# Shaping a minibinder for a putative pyridoxamine 5'-phosphate oxidase domain protein

The target is a pyridoxamine 5'-phosphate oxidase putative domain-containing protein from Heliobacteriaceae, possibly just one domain of it.

Target sequence: MKLQEPSPPELRRLAESIAAEHSAMALAVSEGERANSPWLAPVYYVCRDFQFYFFSSPASRHGAAAGETPVEAAATVFNEPDDYGGIRGLQMAGTLAMVSDWKERSWATAAFGARFSFFSRFLREPRLMLELRKNELYRFAAREVWITENRTGFGRRYLYRPDGTE

Starting minibinder, 64 residues: MKLDEIAKLVDIEDFNEFVEKLIELQESEEEFLAALSAYIYRKENGSSPEEFLEKVEKYDEILK

Co-folded model of the target and the binder:
């Protein structure tokens, strides 16, 4: 009997709450012809259904690592508590792709405006929006979400799969 | 651009509701951004419905 094991719906809610507490994630990509040179970049994000959206220049190292065809990537969100028992975070594996659907980009643009005041300022002015148009939108789609929540599951990590299967 | 349909959205207070309805109406990202920008401006500055529609048209021209 796993008396202390959270149910899948509880794990989903916990992972969602952790993702909502943060504005940035560390995104890991692979560079080079053999995709074997790791690179790590912090990105601001908005999240829906464990799809993590961010804007970046396609000339950035992490943006250049992905096109419309998904590539393998990883991401983490974490806190820096004074107390070890306050550690909570996500370690994720999944795919990274550039978003080509304009309705999906429109949703993400609006979500960024709602989430970040600096971004809302860009949206208020058409000249500033032209600068936004120099960026592409990317989506990190989490396949595996590993949860640390030390206040209730000290020293344990829980796996949540957004699609529910393999 | 469907200014008469956009005018029906001008008084929506809920941002997410506005965005969802706007996405269904617009035919391009440029048209979406123009109306979104005008909506944000109106919420912050209190522009009239007429000023809102005027800004939508102006922003659409700039973004094309």
């Amino acid at each position: 009997m796993k008396l202390q094991e959270p149910s899948p719906p509880e794990l989903r809610r916990l992972a969602e709450s952790i993702a909502a507490e943060h504005s940035a994630m560390a995104l890991a990509v692979s560079e080079g012809e053999r995709a074997n040179s790791p690179w790590l970049a912090p990105v601001y994000y908005v999240c829906r259904d464990f799809q993590f959206y961010f804007f970046s220049s396609p000339a950035s190292r992490h943006g250049a690592a992905a096109g419309e065809t998904p590539v393998e990537a990883a991401a983490t969100v974490f806190n820096e508590p004074d107390d070890y028992g306050g550690i909570r975070g996500l370690q994720m594996a999944g795919t990274l792709a550039m978003v080509s659907d304009w309705k999906e980009r429109s949703w993400a643009t609006a979500a960024f405006g709602a989430r970040f005041s600096f971004f809302s300022r860009f949206l208020r002015e058409p000249r500033l929006m032209l600068e936004l148009r120099k960026n592409e939108l990317y989506r990190f789609a989490a396949r595996e979400v590993w949860i640390t929540e030390n206040r209730t599951g000290f020293g344990r990590r829980y796996l949540y799969r957004p699609d529910g299967t393999e | 651009m469907k200014l008469d349909e956009i005018a029906k959205l001008v008084d929506i207070e809920d941002f997410n509701e506005f965005v969802e309805k706007l996405i269904e109406l617009q035919e391009s990202e440029e048209e979406f951004l123009a109306a979104l920008s005008a909506y944000i401006y109106r919420k912050e500055n209190g522009s009239s419905p007429e000023e809102f529609l005027e800004k939508v048209e102006k922003y659409d021209e700039i973004l094309k």

The site is a mostly helical stretch of the target from W102 to R133. Binder helix 2 lays F15, V19 and I23 along the section from target K103 to A114. Helix 3 spans the site, mixing hydrophobic side chains with glutamates that pair with target R105, R124 and R133. Helix 4 covers target P126, M129 and L130.

Every structure and binding effect described here is predicted by computer, not measured. Each design mutates the incumbent, the best binder so far, and is compared with it.

## 1. E29D/L63A

Problem: Binder E29 lies against target W102 and forms a salt bridge with R105, while binder L63 covers target M129 and L130. What happens when E29D/L63A shortens both?

Solution: The design ranks far lower, and the start remains the incumbent. No reliable pose emerges. Lost reach and lost hydrophobic surface are both plausible causes, which this pair cannot separate.

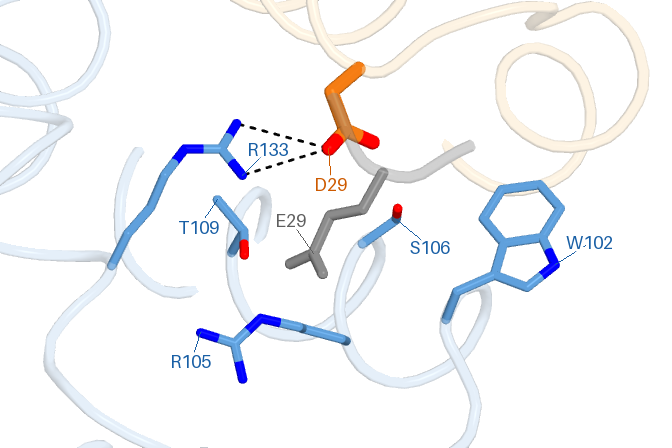
E29D with target W102, R105 and R133, showing the old side chain in gray, the new in orange and target residues in blue. Here and below, any dashes link polar atoms that lie close in one sampled model; only those that persist from model to model count as bonds in the text.

## 2. F32I/L63E

Problem: Binder F32 rests on target S106, and binder L63 on target M129 and L130. How does F32I/L63E fare, removing a ring and adding a charge?

Solution: It comes out far behind in the prediction, and the binder cannot be placed with confidence. A carboxylate probably suits that nonpolar patch poorly, though losing the ring may also matter.

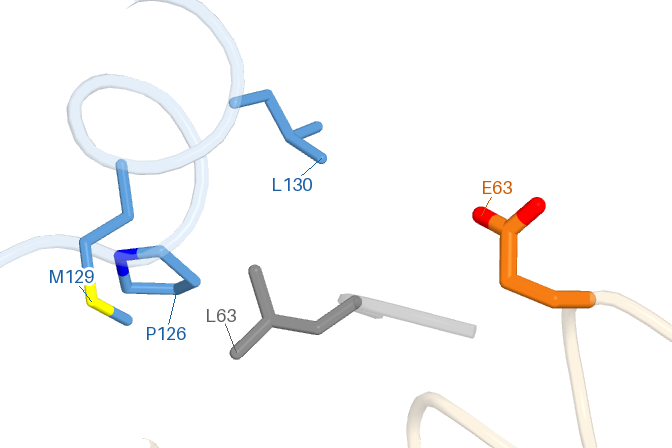
L63E, laid onto the earlier design's pose, with target P126, M129 and L130.

## 3. F32S

Problem: F32S alone exchanges the ring beside target S106 for a small polar group. Can serine stand in?

Solution: Predicted affinity is far lower, again without a trustworthy pose. The phenylalanine may fill space at the interface or brace the binder's own helices.

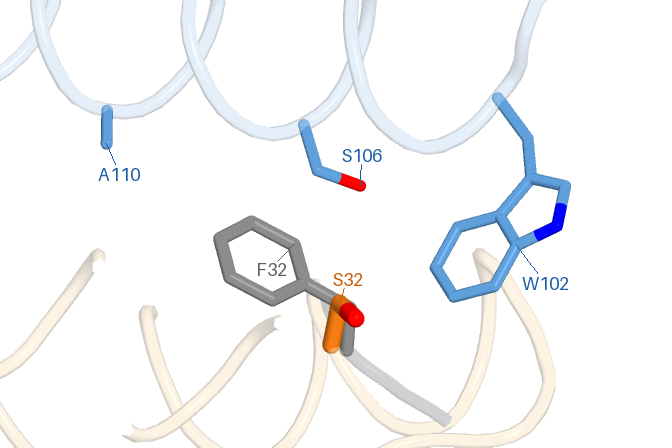
F32S with target W102, S106 and A110.

## 4. Y59N

Problem: Binder Y59, on helix 4, leans on target P126. What follows when Y59N replaces its ring with a small amide?

Solution: The mutation is predicted to stabilize the complex and is carried forward. N59 still meets P126, while binder E30 loses its close packing with target R133. The ring appears dispensable, but the contacts do not explain the gain.

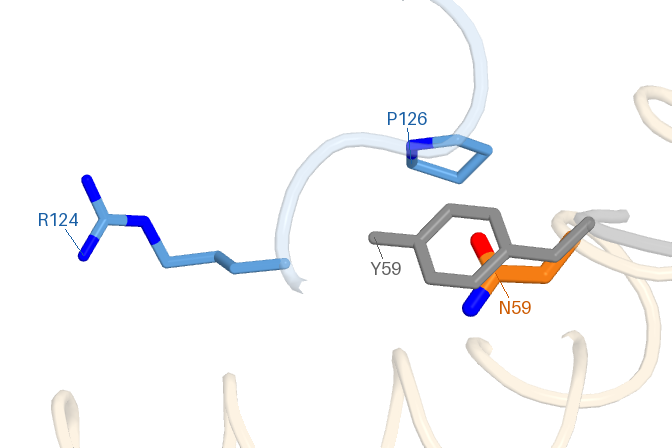
Y59N with target R124 and P126.

## 5. S37R

Problem: In the incumbent, S37 on helix 3 hydrogen-bonds to the backbone of target L123 and R124. How does the long, charged side chain of S37R compare?

Solution: This design ranks lower. R37 keeps only the bond to L123. Binder E20 and E24 gain salt bridges to target R48 and K103, but binder N59 and I62 leave target P126. Arginine's bulk probably shifts the binder, costing more than the new bridges return.

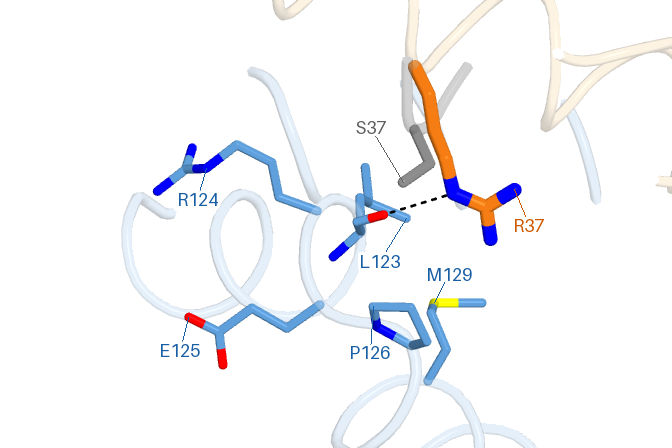
S37R with target L123, R124 and P126.

## 6. I23L

Problem: Binder I23, on helix 2, sits among target K103, S106 and W107. Does it matter that I23L moves the side chain's branch outward?

Solution: Predicted affinity is higher, so I23L joins Y59N in the incumbent. L23 gives up S106, stays against K103 and W107, and adds a backbone hydrogen bond to K103. Less crowding near the main chain may allow that bond.

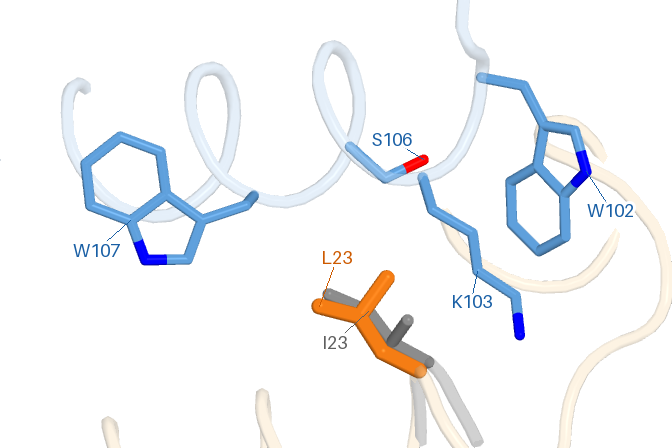
I23L with target K103, S106 and W107.

## 7. E57K

Problem: Binder E57, on helix 4, has no persistent contact with the target. What does the charge reversal E57K do?

Solution: The ranking hardly moves, and the incumbent stays. K57 finds no lasting partner either, which probably explains the indifference.

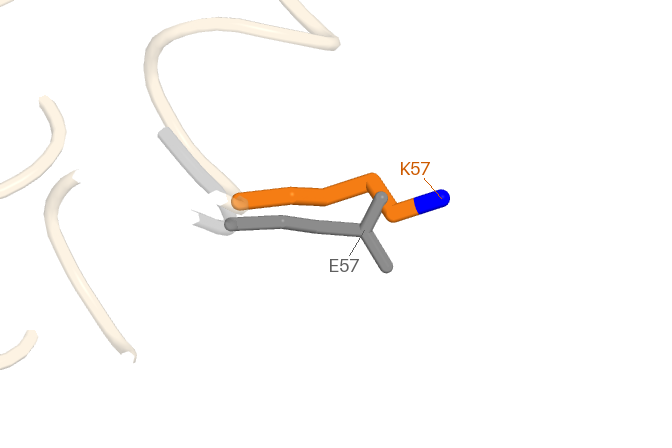
E57K, with no target residue near enough to draw.

## 8. L36V/L63M

Problem: Binder L36 contacts target A110. Binder L63 lies over target P126, M129 and L130, with a backbone hydrogen bond to R133. Both stay hydrophobic in L36V/L63M, so what is the result?

Solution: The pair is predicted to destabilize the complex greatly. V36 loses A110 and only grazes target L123, while M63 keeps the nonpolar contacts but drops the hydrogen bond. Side-chain shape seems to matter, though either mutation could be responsible.

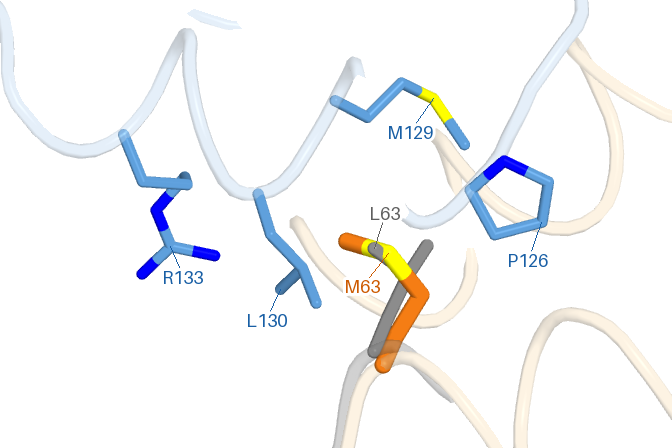
L63M with target P126, M129, L130 and R133.

## 9. I62F

Problem: Binder I62, near the end of helix 4, touches target P126. What comes of enlarging it with I62F?

Solution: Predicted affinity is about the same, and I62 stays. F62 extends its reach to target R127 and L130, but binder L63 loses its backbone bond to target R133. The gain and loss may cancel.

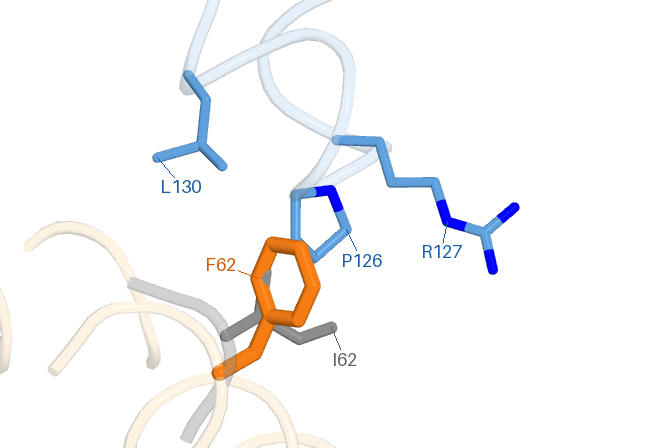
I62F with target P126, R127 and L130.

## 10. E29D

Problem: Binder E29, on helix 3, meets target W102 and pairs with R105. How does E29D do alone, with the same charge on a shorter chain?

Solution: It ranks far lower and yields no dependable pose. Glutamate's length is probably needed to position the charge. This mutation could account for design 1, leaving the effect of L63A unknown.

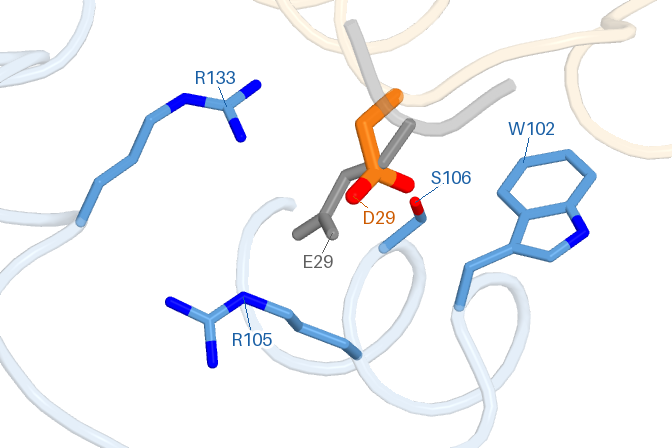
E29D with target W102, R105, S106 and R133.

## 11. V19I/E29L

Problem: Binder V19 touches target A110, and binder E29 engages target W102 and R105. What if V19I/E29L enlarges the first and makes the second nonpolar?

Solution: Predicted affinity is much lower. I19 retains A110, and L29 lies against target R105 and S106 without the salt bridge or W102. Binder L23 also loses target W107. A need for a long acidic side chain would fit both replacements of E29, although V19I may contribute.

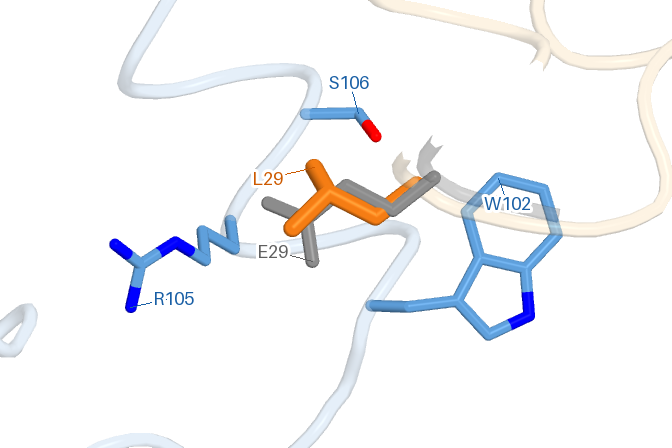
E29L with target W102, R105 and S106.

## 12. E44D

Problem: Binder E44, farther along helix 3, forms a salt bridge with target R124. What does shortening it with E44D bring?

Solution: The design ranks about level and is not kept. D44 preserves both the contact and the bridge, perhaps because this arginine can adjust to a shorter partner.

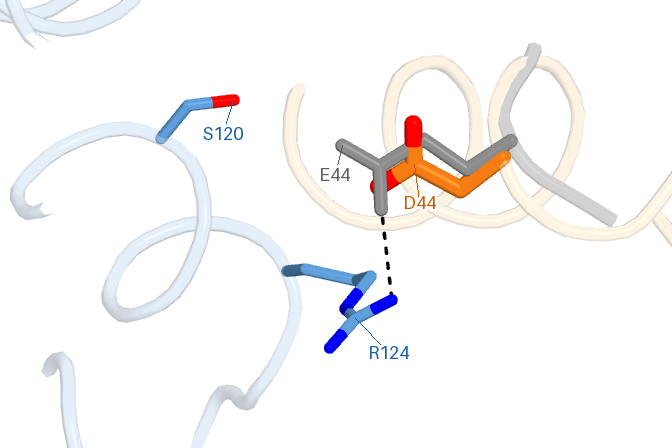
E44D with target S120 and R124.

## 13. E30P

Problem: Binder E30, early in helix 3, pairs with target R133. How does E30P fare, swapping the acid for proline?

Solution: The prediction is essentially unchanged, and E30 remains. P30 merely brushes R133, so the salt bridge apparently adds little. Proline is often tolerated in a helix's first turn, which may apply here.

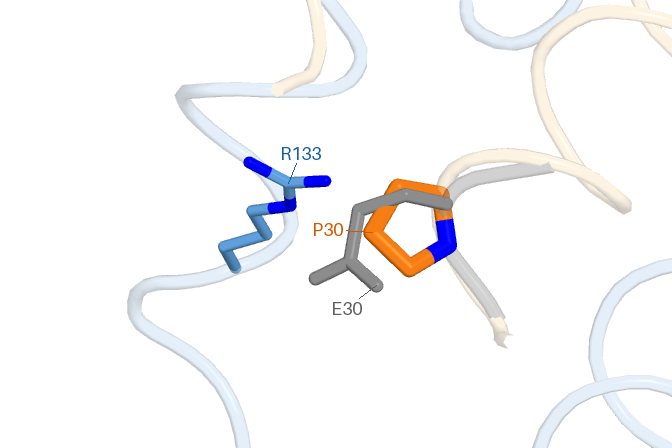
E30P with target R133.

## 14. Y41W

Problem: Binder Y41, on helix 3, makes glancing contact with target R124. What does the larger ring of Y41W change?

Solution: The design comes out about even, leaving the incumbent in place. W41 settles more fully against R124, but extra contact here seems to be worth little.

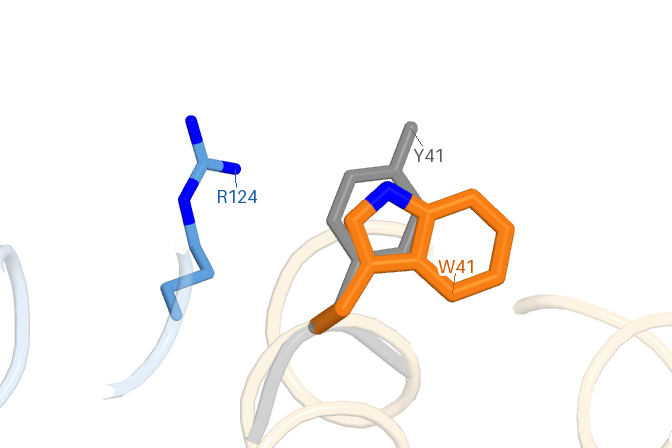
Y41W with target R124.

## 15. I40A/I62M

Problem: Binder I40 rests against target L123 and R124, and binder I62 against target P126. What happens when I40A/I62M trims one and makes the other more flexible?

Solution: The pair comes out behind in the prediction. M62 keeps P126, but A40 scarcely reaches its partners, and binder S37 loses its bond to the target R124 backbone. Lost bulk at position 40 is the likelier cause, though it is not tested alone.

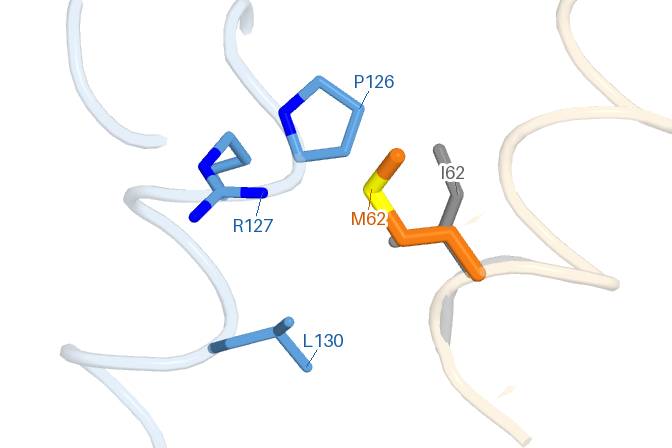
I62M with target P126, R127 and L130.

## 16. Y41H/N59D

Problem: Binder Y41 skims target R124, and binder N59 meets target P126. Where does Y41H/N59D rank, with a smaller ring and a new negative charge?

Solution: It ranks lower. H41 has no sustained target contact, while D59 stays on P126. Shielding a charge from water beside proline may be costly, but the histidine could also be at fault.

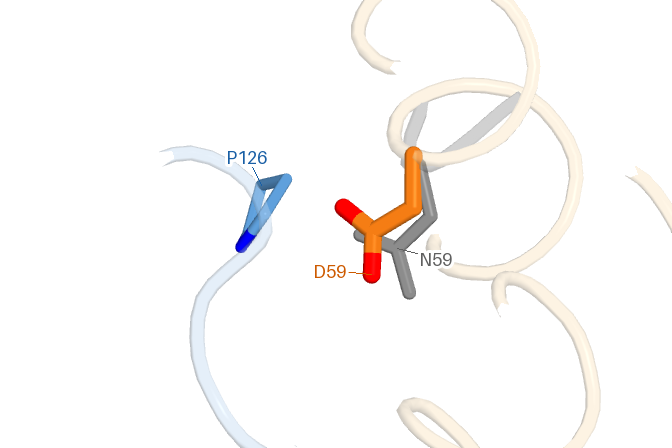
N59D with target P126.

## 17. V10L/Q26A

Problem: Binder V10, on helix 1, has no regular target contact, and Q26, in a binder loop, lightly touches target W102 and K103. What is the effect of V10L/Q26A?

Solution: It comes out ahead in the prediction and becomes the incumbent. A26 nestles against W102, binder F32 gains target A110, and L10 stays off the interface. Alanine may let the loop sit closer, or leucine may improve the binder's internal packing; neither can be credited alone.

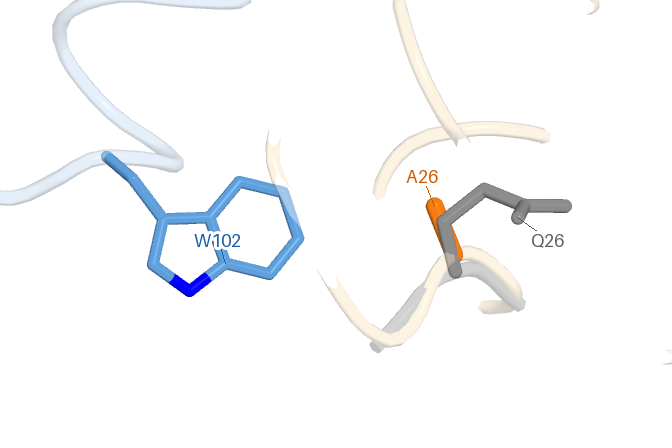
Q26A with target W102.

## 18. P49K

Problem: Binder P49, on helix 4, makes no consistent contact with the target. Does P49K, trading a rigid ring for a flexible cation, alter the prediction?

Solution: Predicted affinity is much the same, so the incumbent stands. K49 also stays clear of the target, suggesting a tolerant position.

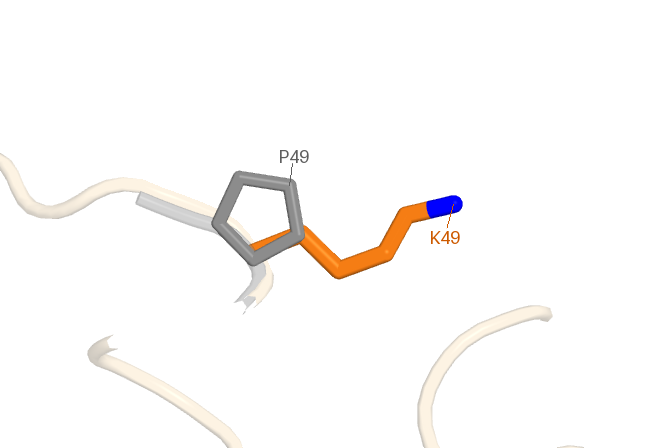
P49K, with no target residue within drawing range.

## What the target wants

The best design is V10L/I23L/Q26A/Y59N. It ranks far higher than the start, with a confidently predicted interface.

Final sequence: MKLDEIAKLLDIEDFNEFVEKLLELAESEEEFLAALSAYIYRKENGSSPEEFLEKVEKNDEILK

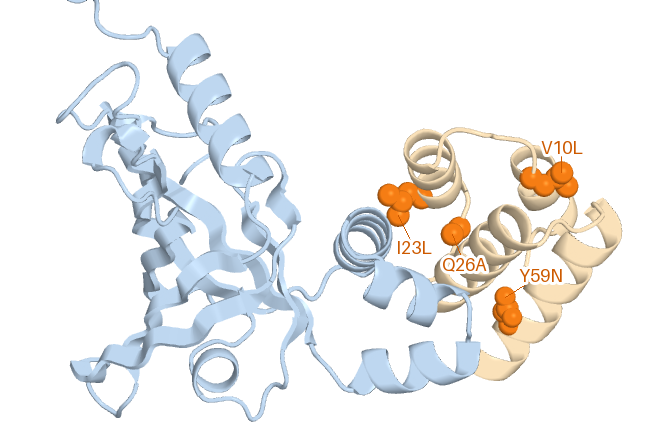
The whole final complex, with the target in pale blue, the binder in pale orange and side chains that differ from the start as orange spheres.

Around target W102 to A110, the predictions favor glutamate at binder position 29 to reach target R105, phenylalanine at 32, and leucine at 23. Single mutations support each choice. Alanine at 26, alongside leucine at 10, and leucine at 36 are favored on paired evidence only.

Around target L123 to L130, they favor a small hydrogen-bonding serine at binder position 37 and a neutral asparagine at 59. Isoleucine at 40 and leucine at 63 appear to supply useful hydrophobic cover, again judging from pairs. Binder positions 30, 41, 44, 49, 57 and 62 each tolerate a substitution without predicted gain.

The predictions argue against shortening or neutralizing binder E29, shrinking the hydrophobic side chains of helix 3, and putting arginine at 37. Added contacts and salt bridges do not by themselves raise predicted affinity, which seems to depend more on side-chain length and shape.